# Designing a minibinder for an ATP-dependent helicase

The target is an ATP-dependent helicase from Pseudomonadota.

Target sequence: MSRCQARPRGRREPHTVSLFDGPVPVIGLFRNEAEEAAAVGAWIAERLREGCAPDEVGILVRPQGEVARPRAAVKAAGAKGTEFDEKVEVVPGAVSISQMHLAKGLEFRAVAVMACDDEVLPLQERVESVTDEADLEEVYETERHLLYVACTRARDNLWVSGAGAGSEFLRDVTG

Starting binder: MEEKLRRAFREWGLEIQDSISLDEGVEWKLKLRGKDKTESAVKALAEIYKRRLKRYFGIDFNISYEKDENGNWYYIVRR

Structure prediction before any mutation:
Amino acid sequence: MSRCQARPRGRREPHTVSLFDGPVPVIGLFRNEAEEAAAVGAWIAERLREGCAPDEVGILVRPQGEVARPRAAVKAAGAKGTEFDEKVEVVPGAVSISQMHLAKGLEFRAVAVMACDDEVLPLQERVESVTDEADLEEVYETERHLLYVACTRARDNLWVSGAGAGSEFLRDVTG
Amino acid sequence: MEEKLRRAFREWGLEIQDSISLDEGVEWKLKLRGKDKTESAVKALAEIYKRRLKRYFGIDFNISYEKDENGNWYYIVRR
């Protein structure tokens, strides 16, 4: 399940590559948070069976308020988890749980990006707080960038999921 | 569907002011948070909420907007 199973790069121009030059994501939309957590847990367990160490797995969410969802997924996997604070310390033997903005500069063999719901990504409190159209465009641009950064932390395996209809940004992940 | 719509509006920070049950569906009047939005921001937000409603419910809702004498913005949402 190496990078050689990823979608082939286009060669329309010399050295042109796709926006996501990493693994092809598994994308899932679930009826509710519990079903998402169970599916992510199973996905994590599979990565561990394939030889990933727990500390080579990261689970990312947009806001702190959604951290319960990764916790449930790690529990469903039968694994131990550790949640980043601003120190951003990977703990041997534990799956890392973090907000997207803390993941810059990190790299994992496998990443799950969870809770990609419409109200969560882009963050609704930012969307509703704008005063003019330029601010709204900036919110959308910066929130998309956070998702891009989160997805590019994965070397080998990438999972992206949400509950309900999902974030409109999920179209960007496919490619 | 009505209860799911009410939940969605509240989660989007839209305060339900009124709802009118008609034979062709429910019409909603929703108050936006904040008074300082430009009309272009209100219009752009309406397009975002129309896309969400389409994804959530499969329905092309119509959203118009109006401003009251105190500077509050409202959406009128109908099928």

All structures and binding outcomes here are computed, and none has been measured.

## Along the binder's helix 2

The first candidate changes Arg52 to Leu, and its affinity is estimated to be far lower than that of the starting design. Arg52 lies against the target's Asp118 and hydrogen-bonds to its Gln124. Leucine cannot make that bond, which may explain why the variant has no reliable modelled placement.

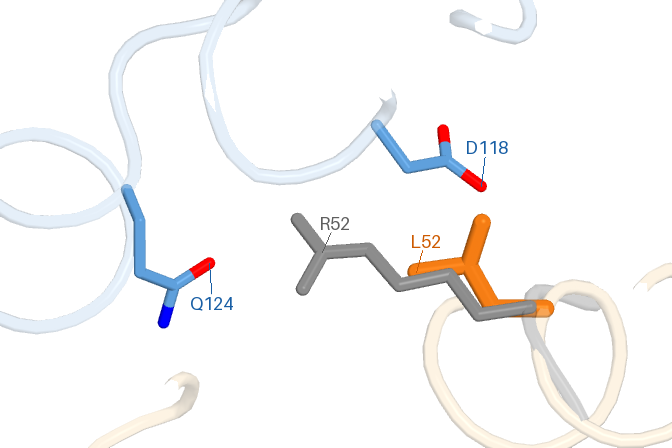
Arg52 to Leu, overlaid on the earlier pose near Asp118 and Gln124, with the old side chain gray, the new one orange and target residues blue. These views use one predicted model apiece and draw its polar contacts as dashes; the text goes by what most predictions agree on, which may be fewer bonds.

The Arg51 to Ile variant probably binds much worse, by the prediction. Arg51 forms a salt bridge with the target's Glu168, which uncharged isoleucine cannot do. The model finds no convincing way to dock this candidate.

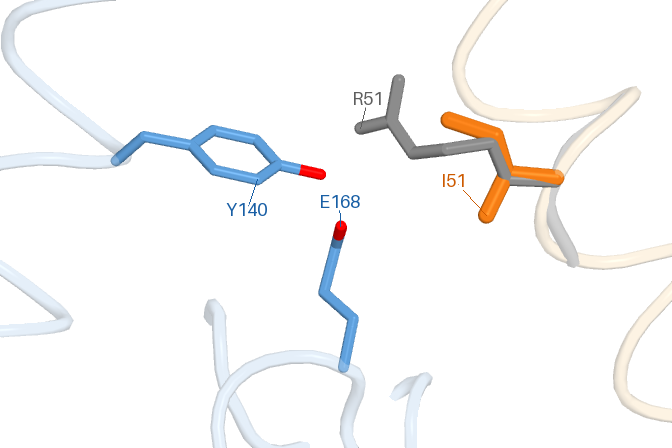
Arg51 to Ile, overlaid on the earlier pose near the target's Tyr140 and Glu168.

With Ile48 changed to Val, the binder is predicted to bind more tightly. Isoleucine touches the target's Leu136 and Tyr140, whereas the smaller valine keeps only Tyr140. Losing a contact does not explain a gain, though less bulk may let the helix settle better. This candidate becomes the running best.

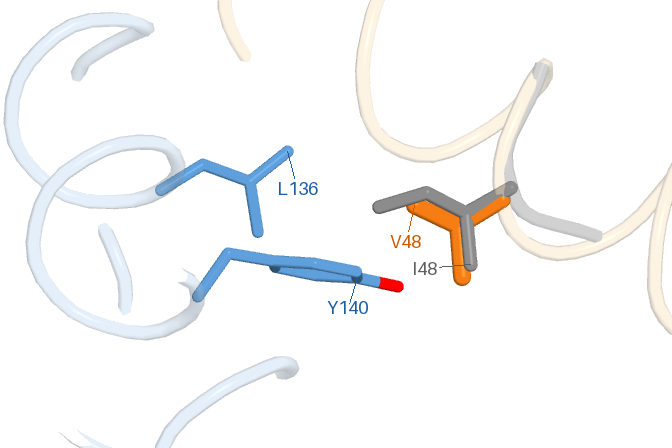
Ile48 to Val beside the target's Leu136 and Tyr140.

## The loop before helix 2

For Arg33 to Gly, estimated affinity is close to that of the running best. The salt bridge to the target's Glu128 disappears and glycine hardly reaches that residue, so the pairing seems to contribute little. Arg33 stays.

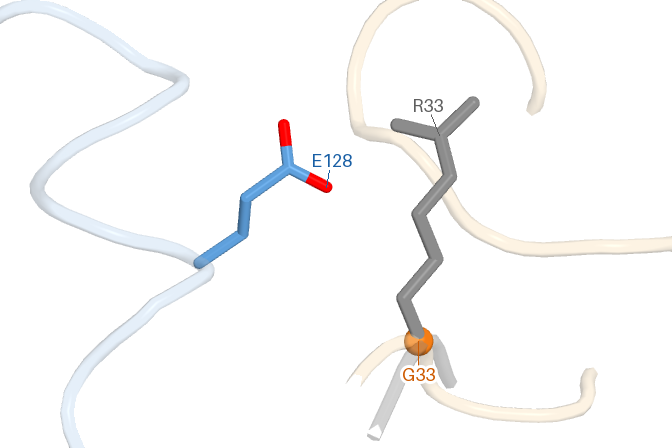
Arg33 to Gly near the target's Glu128.

The Lys37 to His candidate is expected to bind worse. Lysine hydrogen-bonds to the target's backbone at Glu128 and Val130, where a short helix ends. Histidine keeps only the Val130 bond, perhaps because its shorter, stiffer side chain cannot span both.

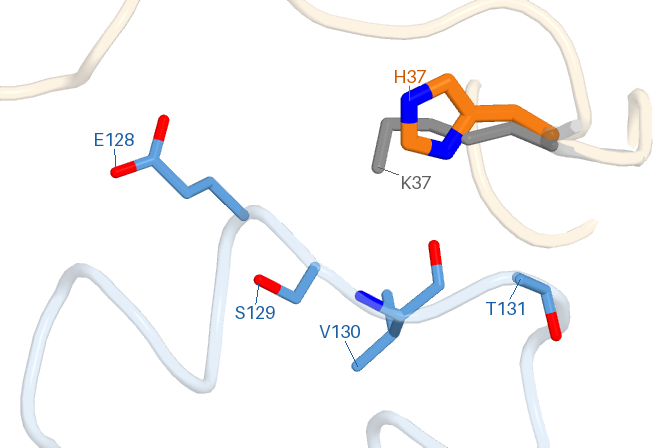
Lys37 to His beside target residues Glu128 through Thr131.

## Around the target's Asp118, Glu119 and Glu168

Once Trp12 is changed to Arg in helix 1, modelled binding loosens. The backbone hydrogen bond to the target's Gln124 survives. Arg12 adds salt bridges to the target's Asp118 and Glu119, and the binder's Arg52 also pairs with Asp118. These gains leave the decline unexplained, although the large aromatic ring may matter.

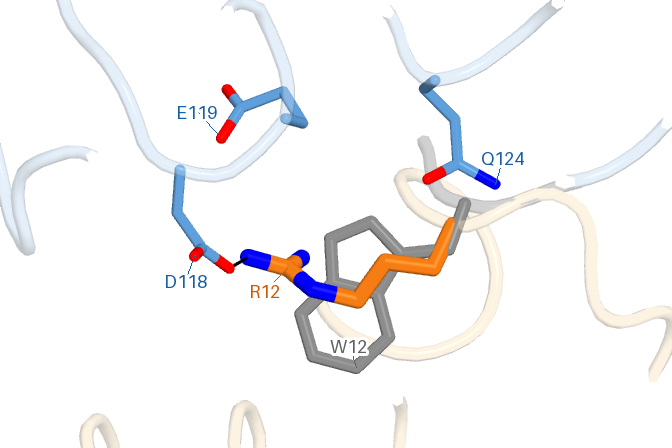
Trp12 to Arg near the target's Asp118, Glu119 and Gln124.

Changing Arg52 to Val gives an estimated affinity far below that of the running best. Like leucine, valine yields no trustworthy pose. Both results suggest that the target's Asp118 and Gln124 call for a long, polar partner.

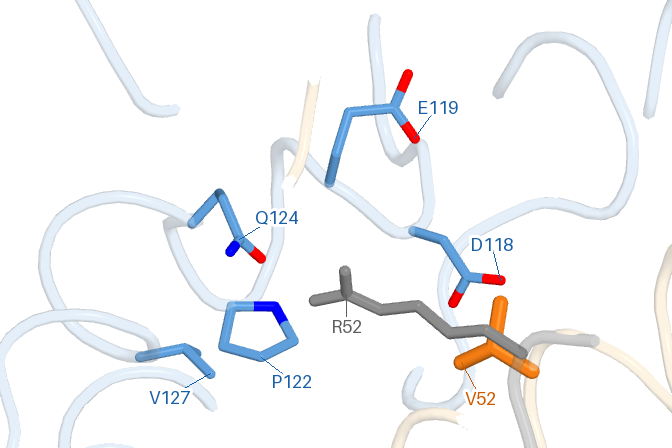
Arg52 to Val, overlaid on the earlier pose near the target's Asp118, Glu119, Pro122, Gln124 and Val127.

The Tyr56 to Arg candidate probably binds better, according to the model. In helix 2, tyrosine rests against the target's Asp118 and Ala165 and hydrogen-bonds to Glu119. Arginine forms salt bridges with both acids, while the binder's Arg55 gives up its bridge to Asp118. Positive charge here appears to suit the acidic loop, and Arg56 joins Val48 in the running best.

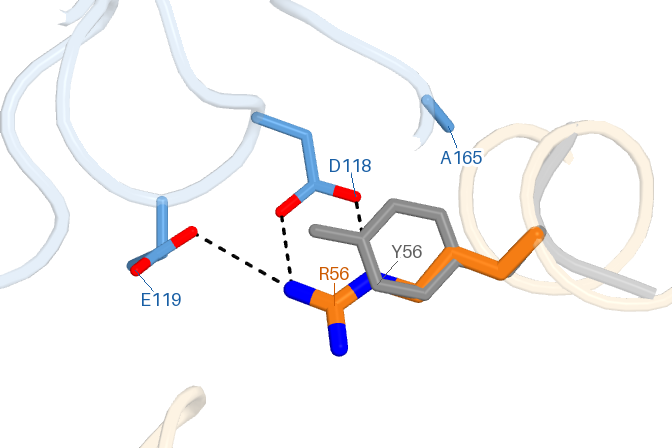
Tyr56 to Arg beside the target's Asp118, Glu119 and Ala165.

When Arg51 is changed to Gln, the binder is predicted to hold the target more loosely. Arg51 by now hydrogen-bonds to the target's Tyr140 as well as pairing with Glu168, but glutamine makes no lasting contact. Together with the isoleucine result, this suggests a need for reach and positive charge.

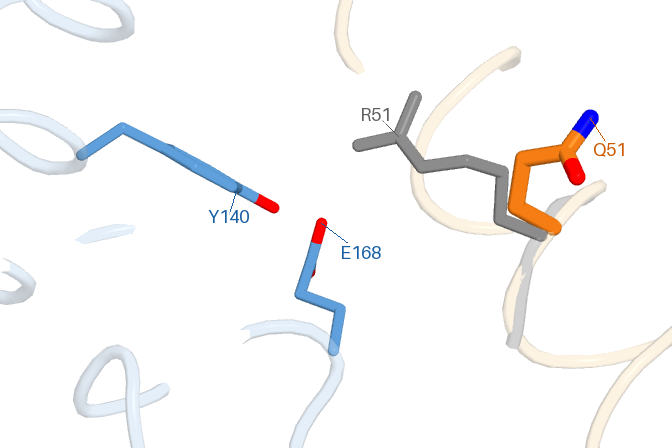
Arg51 to Gln near the target's Tyr140 and Glu168.

## Facing the target from Gln124 to Thr131

The affinity of the Lys37 to Ala variant is estimated to be lower than that of the running best. Alanine loses the hydrogen bonds to the target's backbone and only grazes its Val130 and Thr131. A methyl group has no donor to offer there.

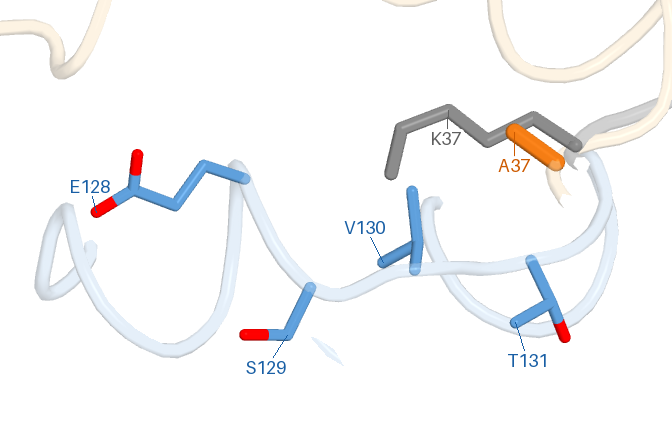
Lys37 to Ala beside target residues Glu128 through Thr131.

The Trp12 to Thr candidate is expected to bind less well. Again the backbone bond to the target's Gln124 remains, and the binder's Arg55 regains its salt bridge to Asp118. The contacts do not account for the loss, but both replacements hint that tryptophan supplies useful bulk or supports the binder's fold.

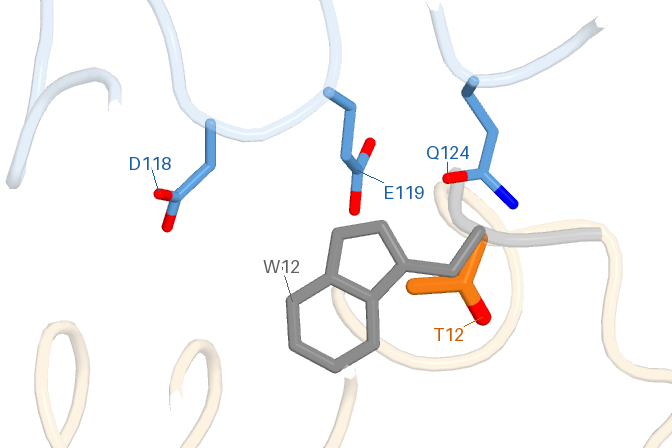
Trp12 to Thr near the target's Asp118, Glu119 and Gln124.

With Lys37 changed to Asn, predicted binding weakens. Asparagine can donate hydrogen bonds, yet it only brushes the target's Glu128 and Val130. New packing between the binder's Ala41 and the target's Thr131 does not compensate. Histidine, alanine and asparagine all lack lysine's length and firm positive charge, a likely common cause.

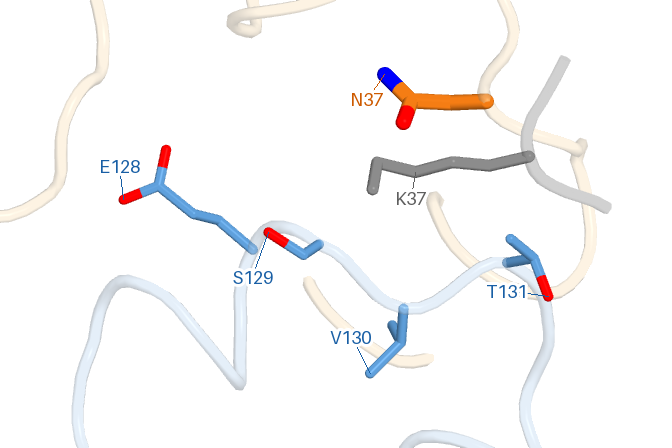
Lys37 to Asn beside target residues Glu128 through Thr131.

## The flanks of the interface

For Arg55 to Tyr in helix 2, estimated affinity is near that of the running best. Packing shifts from the target's Glu168 to its Arg171. The binder's Glu11 and Trp12 gain contacts with Glu119 and Asp118 respectively, while its Arg51 loses the bond to Tyr140. These changes may cancel, and Arg55 is retained.

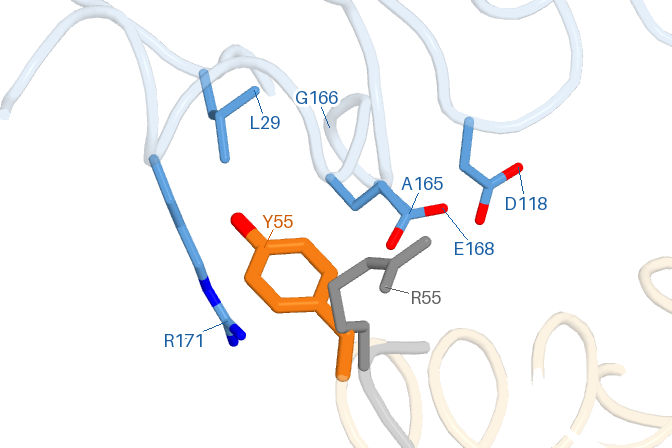
Arg55 to Tyr among the target's Leu29, Asp118, Ala165, Gly166, Glu168 and Arg171.

The Thr38 to His candidate probably binds about equally, in the model. Either loop residue lies against the target's Asp132 and makes a backbone-to-backbone hydrogen bond with Thr131, which needs no particular side chain. The binder's Ser40 gains a bond to the target's Glu133 backbone and its Ala41 touches Thr131, without evident benefit. Thr38 stays.

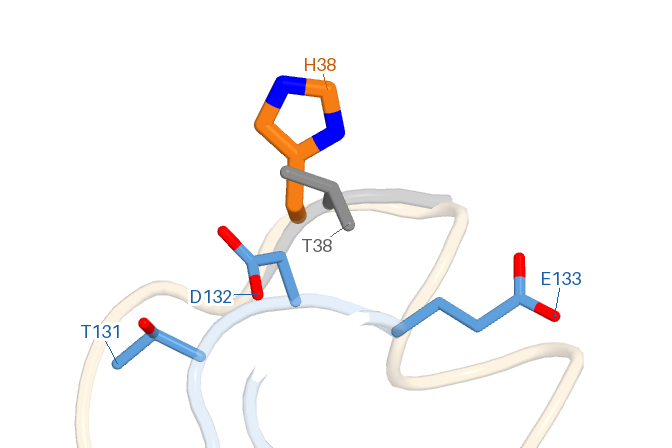
Thr38 to His beside the target's Thr131, Asp132 and Glu133.

## Around the target's Gln124 and Glu119

Once Tyr49 is changed to Gln in helix 2, the binder is predicted to bind far more loosely. Tyrosine hydrogen-bonds to the target's Gln124, whereas glutamine bonds to Glu128 instead. The binder also loses the links from Trp12 to Gln124, Arg33 to Glu128 and Arg51 to Tyr140, although its Arg52 gains a salt bridge to Asp118 and packing against Gln124. Such widespread change suggests that the rigid ring helps position the whole interface.

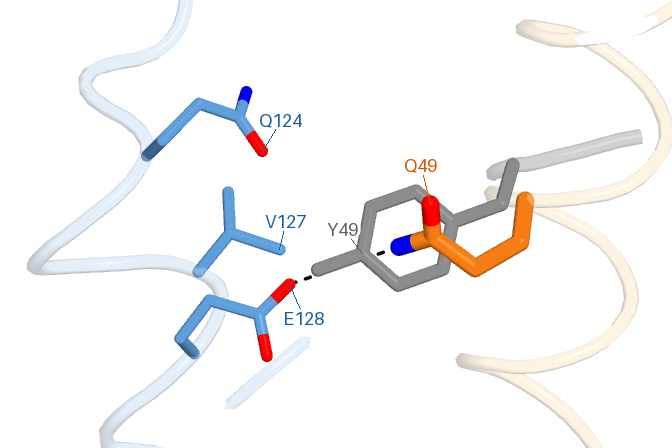
Tyr49 to Gln near the target's Gln124, Val127 and Glu128.

The Glu11 to Arg variant's affinity is estimated to be higher than that of the running best. Glu11, in helix 1, puts a negative charge near the target's Glu119, while arginine lies against that acid and forms a salt bridge. The binder's Trp12 gains a hydrogen bond to Glu119, its Arg52 packs there too, and its Gly13 backbone bonds to Glu128. Turning repulsion into attraction plausibly drives the gain, and the substitution is kept.

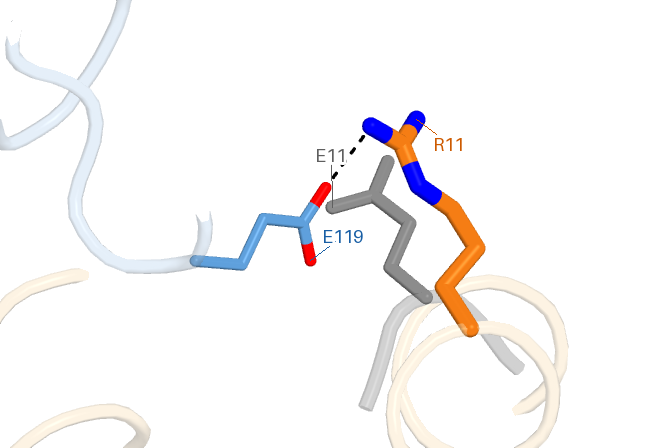
Glu11 to Arg beside the target's Glu119.

## The complex as a whole

The best design overall combines Ile48 to Val, Tyr56 to Arg and Glu11 to Arg. It has a confidently modelled interface and is predicted to bind far better than the starting design.

Final binder: MEEKLRRAFRRWGLEIQDSISLDEGVEWKLKLRGKDKTESAVKALAEVYKRRLKRRFGIDFNISYEKDENGNWYYIVRR

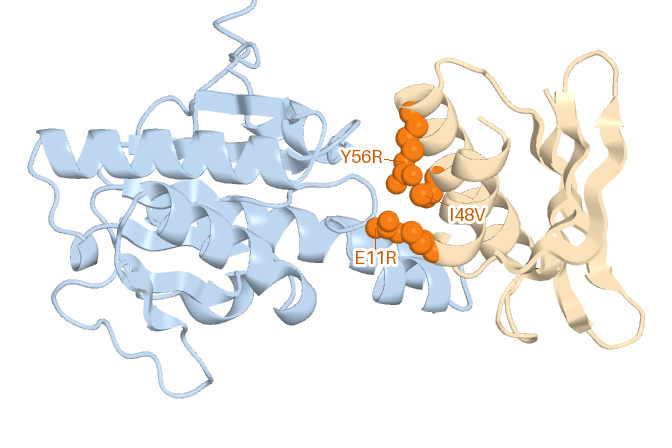
The final complex, with the target pale blue, the binder pale orange and the side chains that differ from the start as orange spheres.

The predictions favor arginine at binder positions 11, 52 and 56, facing the target's acidic Asp118 and Glu119, and at 51, reaching Glu168 and Tyr140. Around the target's Gln124, they favor keeping the aromatic Tyr49 and Trp12, along with the hydrogen bond from Arg52. The long Lys37 suits the target's backbone at Glu128 and Val130.

A small hydrophobic side chain is preferred at binder position 48, against the target's Tyr140. Nearby, the binder's Leu45 packs against Val127, Val130 and Leu136, though it was never varied. Binder positions 33, 38 and 55 each tolerate the one replacement tried.

The predictions argue against an acid at binder position 11, short hydrophobic residues at 51 or 52, glutamine at 49 or 51, and shortening Lys37. They also caution against trading Trp12 for extra salt bridges, since charge seems to help this interface only where it is well placed.